How do you get a small helical protein to hold on to a surface where exposed aromatic and aliphatic side chains sit among charged ones? It has to cover the greasy parts without leaving those charges poorly partnered. That is the problem posed by this site on the molybdopterin synthase catalytic subunit. Nothing here is measured in a lab: structures and outcomes alike are computed.

Here is the target: MAVSIQTEPFDPGAETNAFLLANAGAGAAVTFTGLVRSQPEDPIGALILECYPELAINQVTAMIEQAVVRFGLIRAKVIHRYGTLRPGEPIVQVMALAPHREAAFQGAEFLMDYLKTDAPFWKQEETPDGTRWVDAKSQDDAAKARWE

And here is our starting minibinder: DLMLKAYLLGKTLRRSNDYDVYRKSIIDFYNRLKEEAKEYADEDDWKELEDLIDEMLNADSSDKDRFKDIVREIFRIFVKIVVKYEEAIKELQ

Predicted starting complex, target first:
Amino acid sequence: MAVSIQTEPFDPGAETNAFLLANAGAGAAVTFTGLVRSQPEDPIGALILECYPELAINQVTAMIEQAVVRFGLIRAKVIHRYGTLRPGEPIVQVMALAPHREAAFQGAEFLMDYLKTDAPFWKQEETPDGTRWVDAKSQDDAAKARWE
Amino acid sequence: DLMLKAYLLGKTLRRSNDYDVYRKSIIDFYNRLKEEAKEYADEDDWKELEDLIDEMLNADSSDKDRFKDIVREIFRIFVKIVVKYEEAIKELQ
């Protein structure tokens, strides 16, 4: 499956190795792993992600297909968690396989920019002061807009 | 396509800062569900949805966290109904 939207943890190293096994015609792969970030100045105990896999799977699959056609990718895969995640845990992994490095980088970046702006993940953070909603960021909107 | 419309609604609800936009978007989608998917949800789901929409319409917009919680619960039920509808339509084909 090119898309997995799951509550279970995943191993980015193992997923990368599995992704690379079928590589005919490939000259490059790019993988990106997003992690739960907690800073000493603004610590969080958990990141809470709400997602509706049936909505998300269809749209992320369509975006992967668009990225494959647009950038000439051989294959791409997205793994995204939802539920309660703790600092340091992988949230998302995007992988793009291509004949050359430029396409692999562009494909992975395109998919990540889509996921940060369009995917229906509602975000809350648990902090020492309580739970707070995480608003969409204007810099993420600008990053996605460059593909339009 | 109710699935795509639910996806786009989720994007709107997550990103908007305008409570009138939230209310309008939710009411518009609710009316569409009533017309297209009324028979595909439990009576309890419709009652819960209508109660939450009434709560949303009477909510104090200054309590932003409570308002977002209400909107989140409305959206959860919307998705439940859309999924049941799409499953039923698929089996008719």

The binder's helix 1 lies along the target's L55 and its stretch from T117 to W122, while helix 4 meets the target's E50, Y52, W122 and W133. A script chooses the edits, always in the binder, and each variant is compared with its parent, the best design so far.

## Variant 1

With R14→E, predicted binding deteriorates sharply. The helix 1 arginine hydrogen-bonds to the backbone of target T117, and the variant has no reliable pose. My inference is that a negative charge is unwelcome so close to target D118.

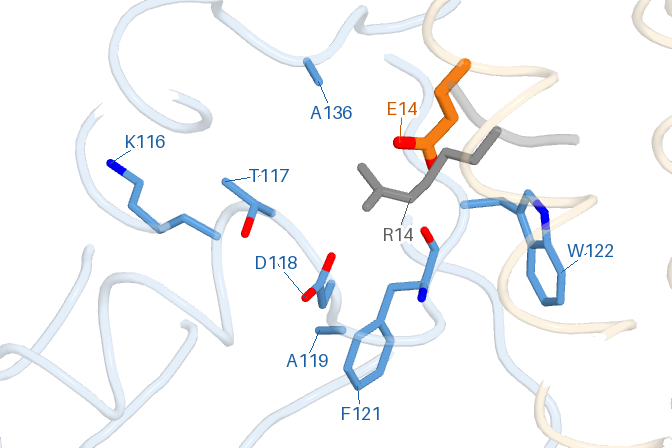
R14→E near target T117, D118 and W122, with the old side chain gray, the new one orange and target residues blue. Each close-up shows one of several predicted models, with close polar atoms joined by dashes; the text follows the consensus of the predictions, so the two can differ.

## Variant 2

After A6→V/K11→Y/R72→K/F75→T, predicted binding is far worse than the parent's, with no dependable placement. In the parent, A6 touches target L55, K11 pairs with D118, R72 pairs with E50, and F75 rests against Y52, L55 and W122. Losing a salt bridge and an aromatic ring could both hurt, but we cannot apportion blame.

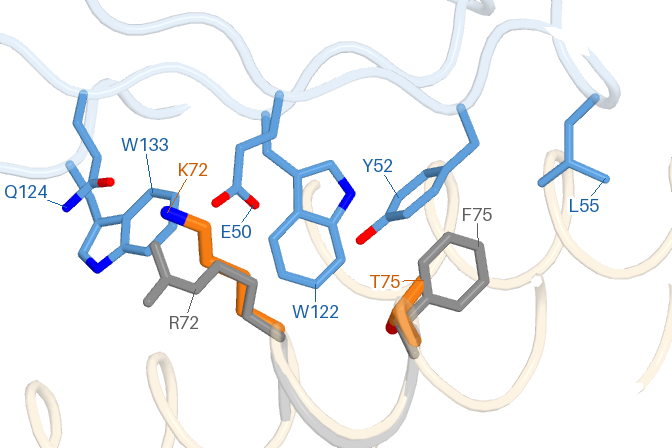
R72→K and F75→T, overlaid on the parent's pose, with target E50, Y52, L55 and W122.

## Variant 3

The model says R15→L/R72→K/V79→W greatly weakens the interface, leaving the pose uncertain. Leucine cannot keep R15's salt bridge to target D141, and tryptophan may crowd target Y52 and L55, where V79 sits. Lysine keeps the charge at 72 but lacks arginine's flat, hydrogen-bonding head.

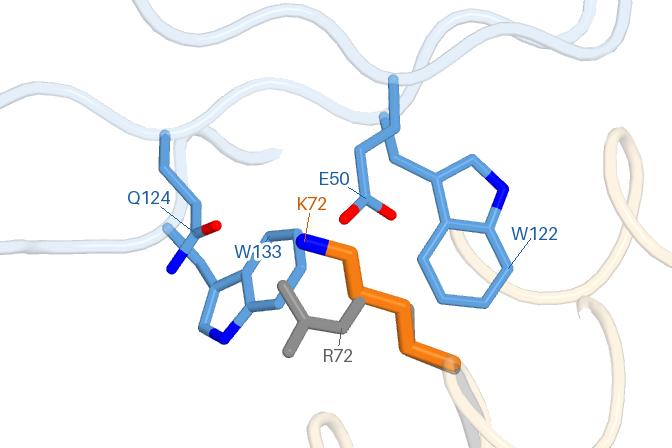
R72→K, overlaid on the parent's pose, with target E50, W122, Q124 and W133.

## Variant 4

If I had to sum up the prediction for Y7→W/R14→T/D65→Y, it would be "much better". The larger ring at 7 keeps target Q59, A119, P120 and the hydrogen bond to Y114, and now reaches L55, A56 and V60. T14 trades a backbone hydrogen bond for contact with target P120 and W122, so arginine is dispensable there. On helix 4, Y65 lies against target W133, which aspartate only grazed.

Better coverage of nonpolar surface probably explains the gain, though no edit can claim it alone. This becomes the parent.

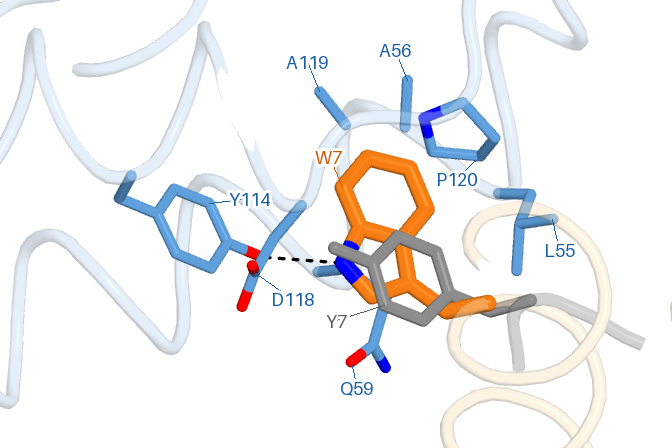
Y7→W among target L55, A56, Q59, Y114 and P120.

## Variant 5

Next comes F75→Y, which is predicted to be the stronger binder. Both rings sit against target Y52 and W122, so the contacts don't explain why. Perhaps a hydroxyl suits a partly exposed ring edge. We carry Y75 forward.

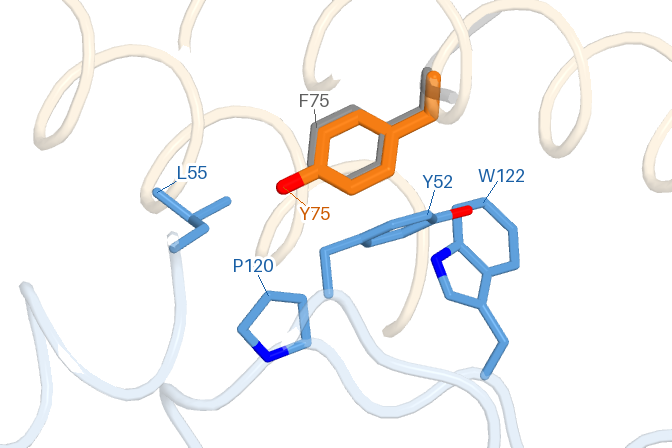
F75→Y beside target Y52, L55, P120 and W122.

## Variant 6

With I89→M, predicted binding remains comparable. Neither side chain, late in helix 4, makes lasting contact with the target. Binder R15 picks up a hydrogen bond to the backbone of target K137, to no evident benefit. We keep I89.

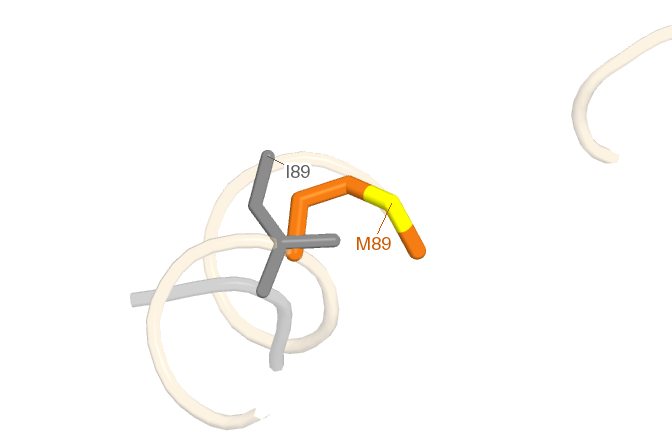
I89→M, with no target residue near enough to draw.

## Variant 7

After M3→K/R32→E/S61→K/V71→A, computed binding is better than the parent's. K3 keeps target L55 but loses N58, A71 withdraws from W122, and positions 32 and 61 stay off the interface.

Elsewhere, binder D69 and R72 gain hydrogen bonds to target W133 and Q124, respectively, and R76 settles against E50, while L4 and W7 lose some contact. Helix 4 may seat better, but the cause is not isolated. All four edits go forward.

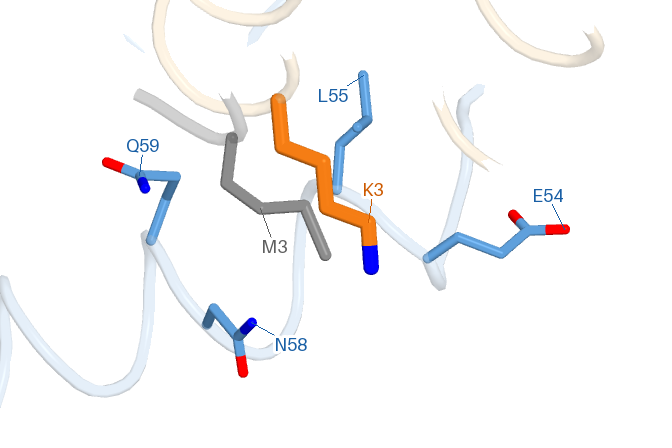
M3→K near target E54, L55, N58 and Q59.

## Variant 8

The model says L13→Y/K68→R/A71→M/R76→L weakens the interface severely, and it finds no convincing pose. Binder L13, K68 and A71 all border target W122, so enlarging them together may overcrowd it. Leucine at 76 also gives up a salt bridge to target E50.

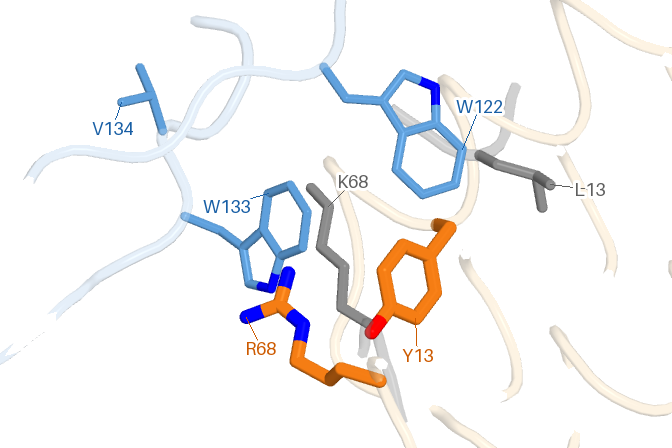
K68→R and L13→Y near target W122, W133 and V134.

## Variant 9

For L4→I/Y65→R/R72→H/V79→H, the forecast is "much worse", with no settled pose. L4 is marginal, but Y65 covers target R132 and W133, and an arginine there may repel R132. Histidine probably cannot match R72's reach across target E50, W122, Q124 and W133, and it is more polar than V79 against Y52 and L55.

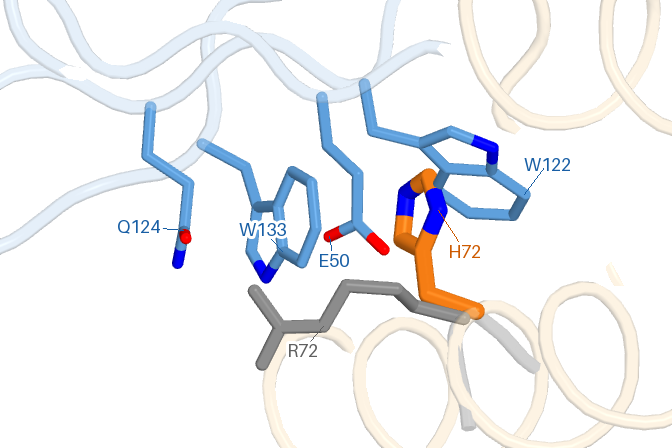
R72→H, overlaid on the parent's pose, with target E50, W122, Q124 and W133.

## Variant 10

The Y75→W variant is predicted to bind more weakly than its parent. Tryptophan keeps target Y52 and W122 and adds L55 and P120, yet binder T14 loses target F121 and R76 stops resting on E50. The bulkier ring may nudge its neighbours away: touching more need not mean fitting better.

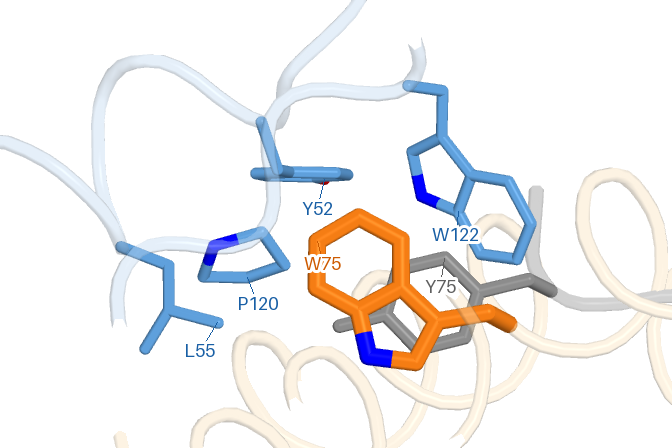
Y75→W among target Y52, L55, P120 and W122.

## Variant 11

With K68→H, predicted binding deteriorates. The long lysine lies against both target W122 and W133, whereas histidine reaches only W133. Binder R76 also loses its salt bridge to E50, and T14 loses F121. Reach seems to matter here, perhaps along with a positive charge near aromatic rings.

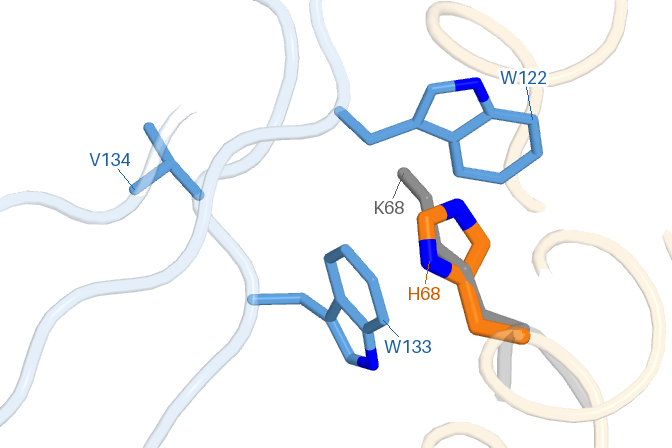
K68→H beside target W122, W133 and V134.

## Variant 12

After K3→F/L13→F/R76→L, modelled binding falls far below the parent's. The phenylalanines keep target L55 and W122, and F3 adds N58. But L76 abandons target E50 and Y52, while binder Y65 loses R132 and R72 loses Q124. A loosened helix 4 seems to outweigh the contacts that helix 1 gains.

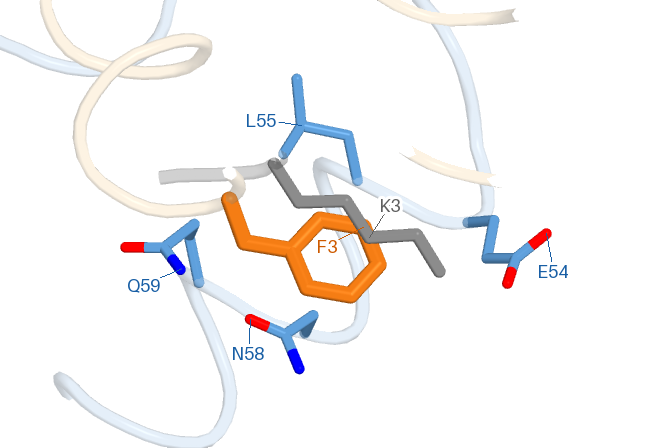
K3→F near target E54, L55, N58 and Q59.

## Variant 13

The model says L4→F/D69→R/R76→L weakens the interface greatly. Position 4 still only brushes target Q59. R69 loses aspartate's hydrogen bond to W133, L76 cannot pair with E50, and binder Y75 slips off Y52. Every variant carrying R76→L has fared badly, which makes it a suspect, although it never appears alone.

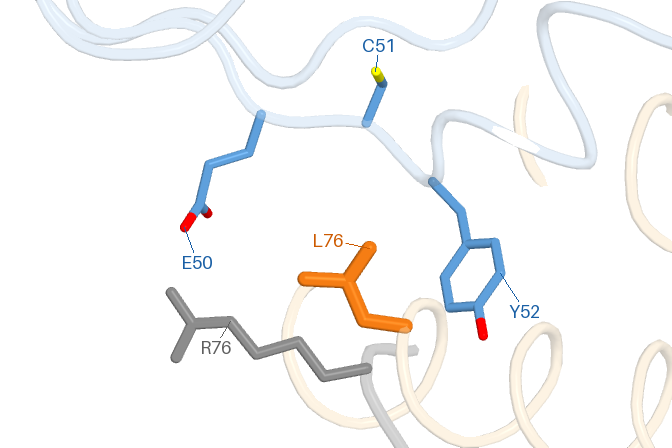
R76→L beside target E50, C51 and Y52.

## Variant 14

My summary of the prediction for G10→A/E43→S/Y65→I/K68→Y is "far worse", and the pose is unresolved. Binder E43 is off the interface, but G10 skims target P120, where even a methyl group might intrude. Replacing Y65 and K68 also reshapes the cover over target W133.

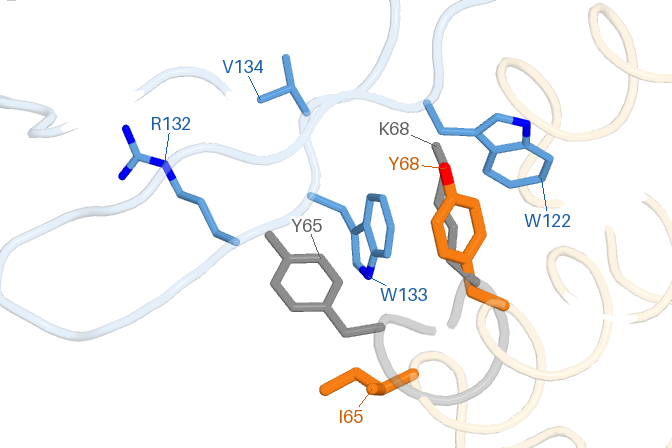
K68→Y and Y65→I near target W122, R132 and W133.

## Variant 15

The A6→L/G10→R/R15→K/Y75→W variant is expected to be much the weaker binder and has no trustworthy pose. Y75→W already scored poorly alone. Larger residues at 6 and 10 may push helix 1 off target L55 and P120, and lysine may not reproduce R15's links to both D141 and the K116 backbone.

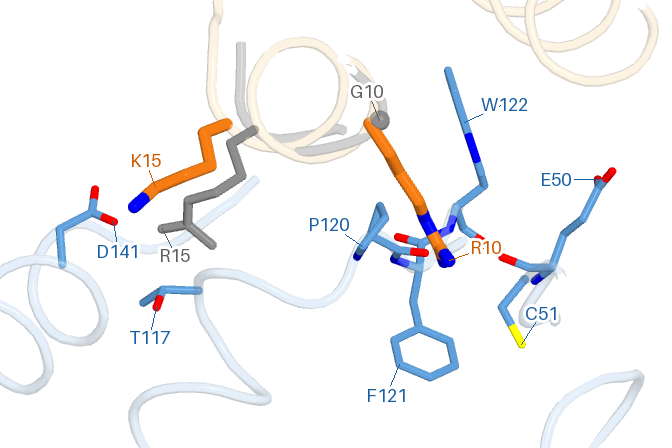
R15→K and G10→R, overlaid on the parent's pose, with target T117, P120, W122 and D141.

## Variant 16

With A6→F/N17→R/D69→M/Y75→M, predicted binding deteriorates steeply, and no clear pose emerges. The edits add bulk beside target L55, replace the hydrogen-bond partners of D135 and W133, and remove the ring against Y52 and W122. Any of these could contribute.

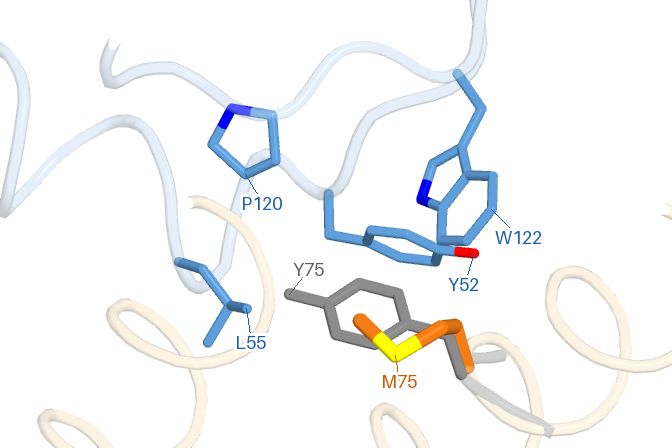
Y75→M, overlaid on the parent's pose, with target Y52, L55, P120 and W122.

## What this target wants

The best design is variant 7, carrying M3→K/Y7→W/R14→T/R32→E/S61→K/D65→Y/V71→A/F75→Y. It is predicted to bind far better than the start, with a confidently modelled interface.

Here is its sequence: DLKLKAWLLGKTLTRSNDYDVYRKSIIDFYNELKEEAKEYADEDDWKELEDLIDEMLNADKSDKYRFKDIAREIYRIFVKIVVKYEEAIKELQ

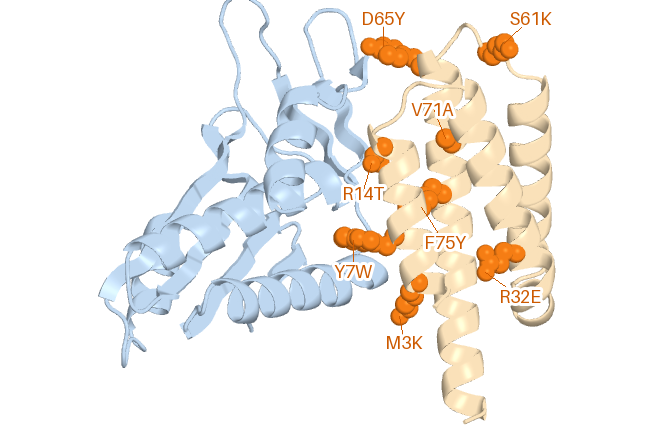
The final complex, with the target pale blue, the binder pale orange and side chains that differ from the start as orange spheres.

On helix 1, the predictions favor a large aromatic at 7, between target L55 and P120, and a compact, uncharged residue at 14. L13 covers target W122, and positive residues at 11 and 15 pair with target D118 and D141.

On helix 4, they favor tyrosine at 75 over phenylalanine or tryptophan, and lysine at 68 over histidine. These are the firmest preferences, because single edits isolate them. Grouped edits also suggest keeping an aromatic at 65 and a hydrogen-bond acceptor at 69 for target W133, arginines at 72 and 76 around E50, and a modest hydrophobe at 79.

The predictions argue against glutamate at 14 and, less certainly, against extra bulk at 6 and 10 or trading salt bridges for grease. They favor covering the target's exposed rings with side chains that fit, while keeping its nearby acids paired.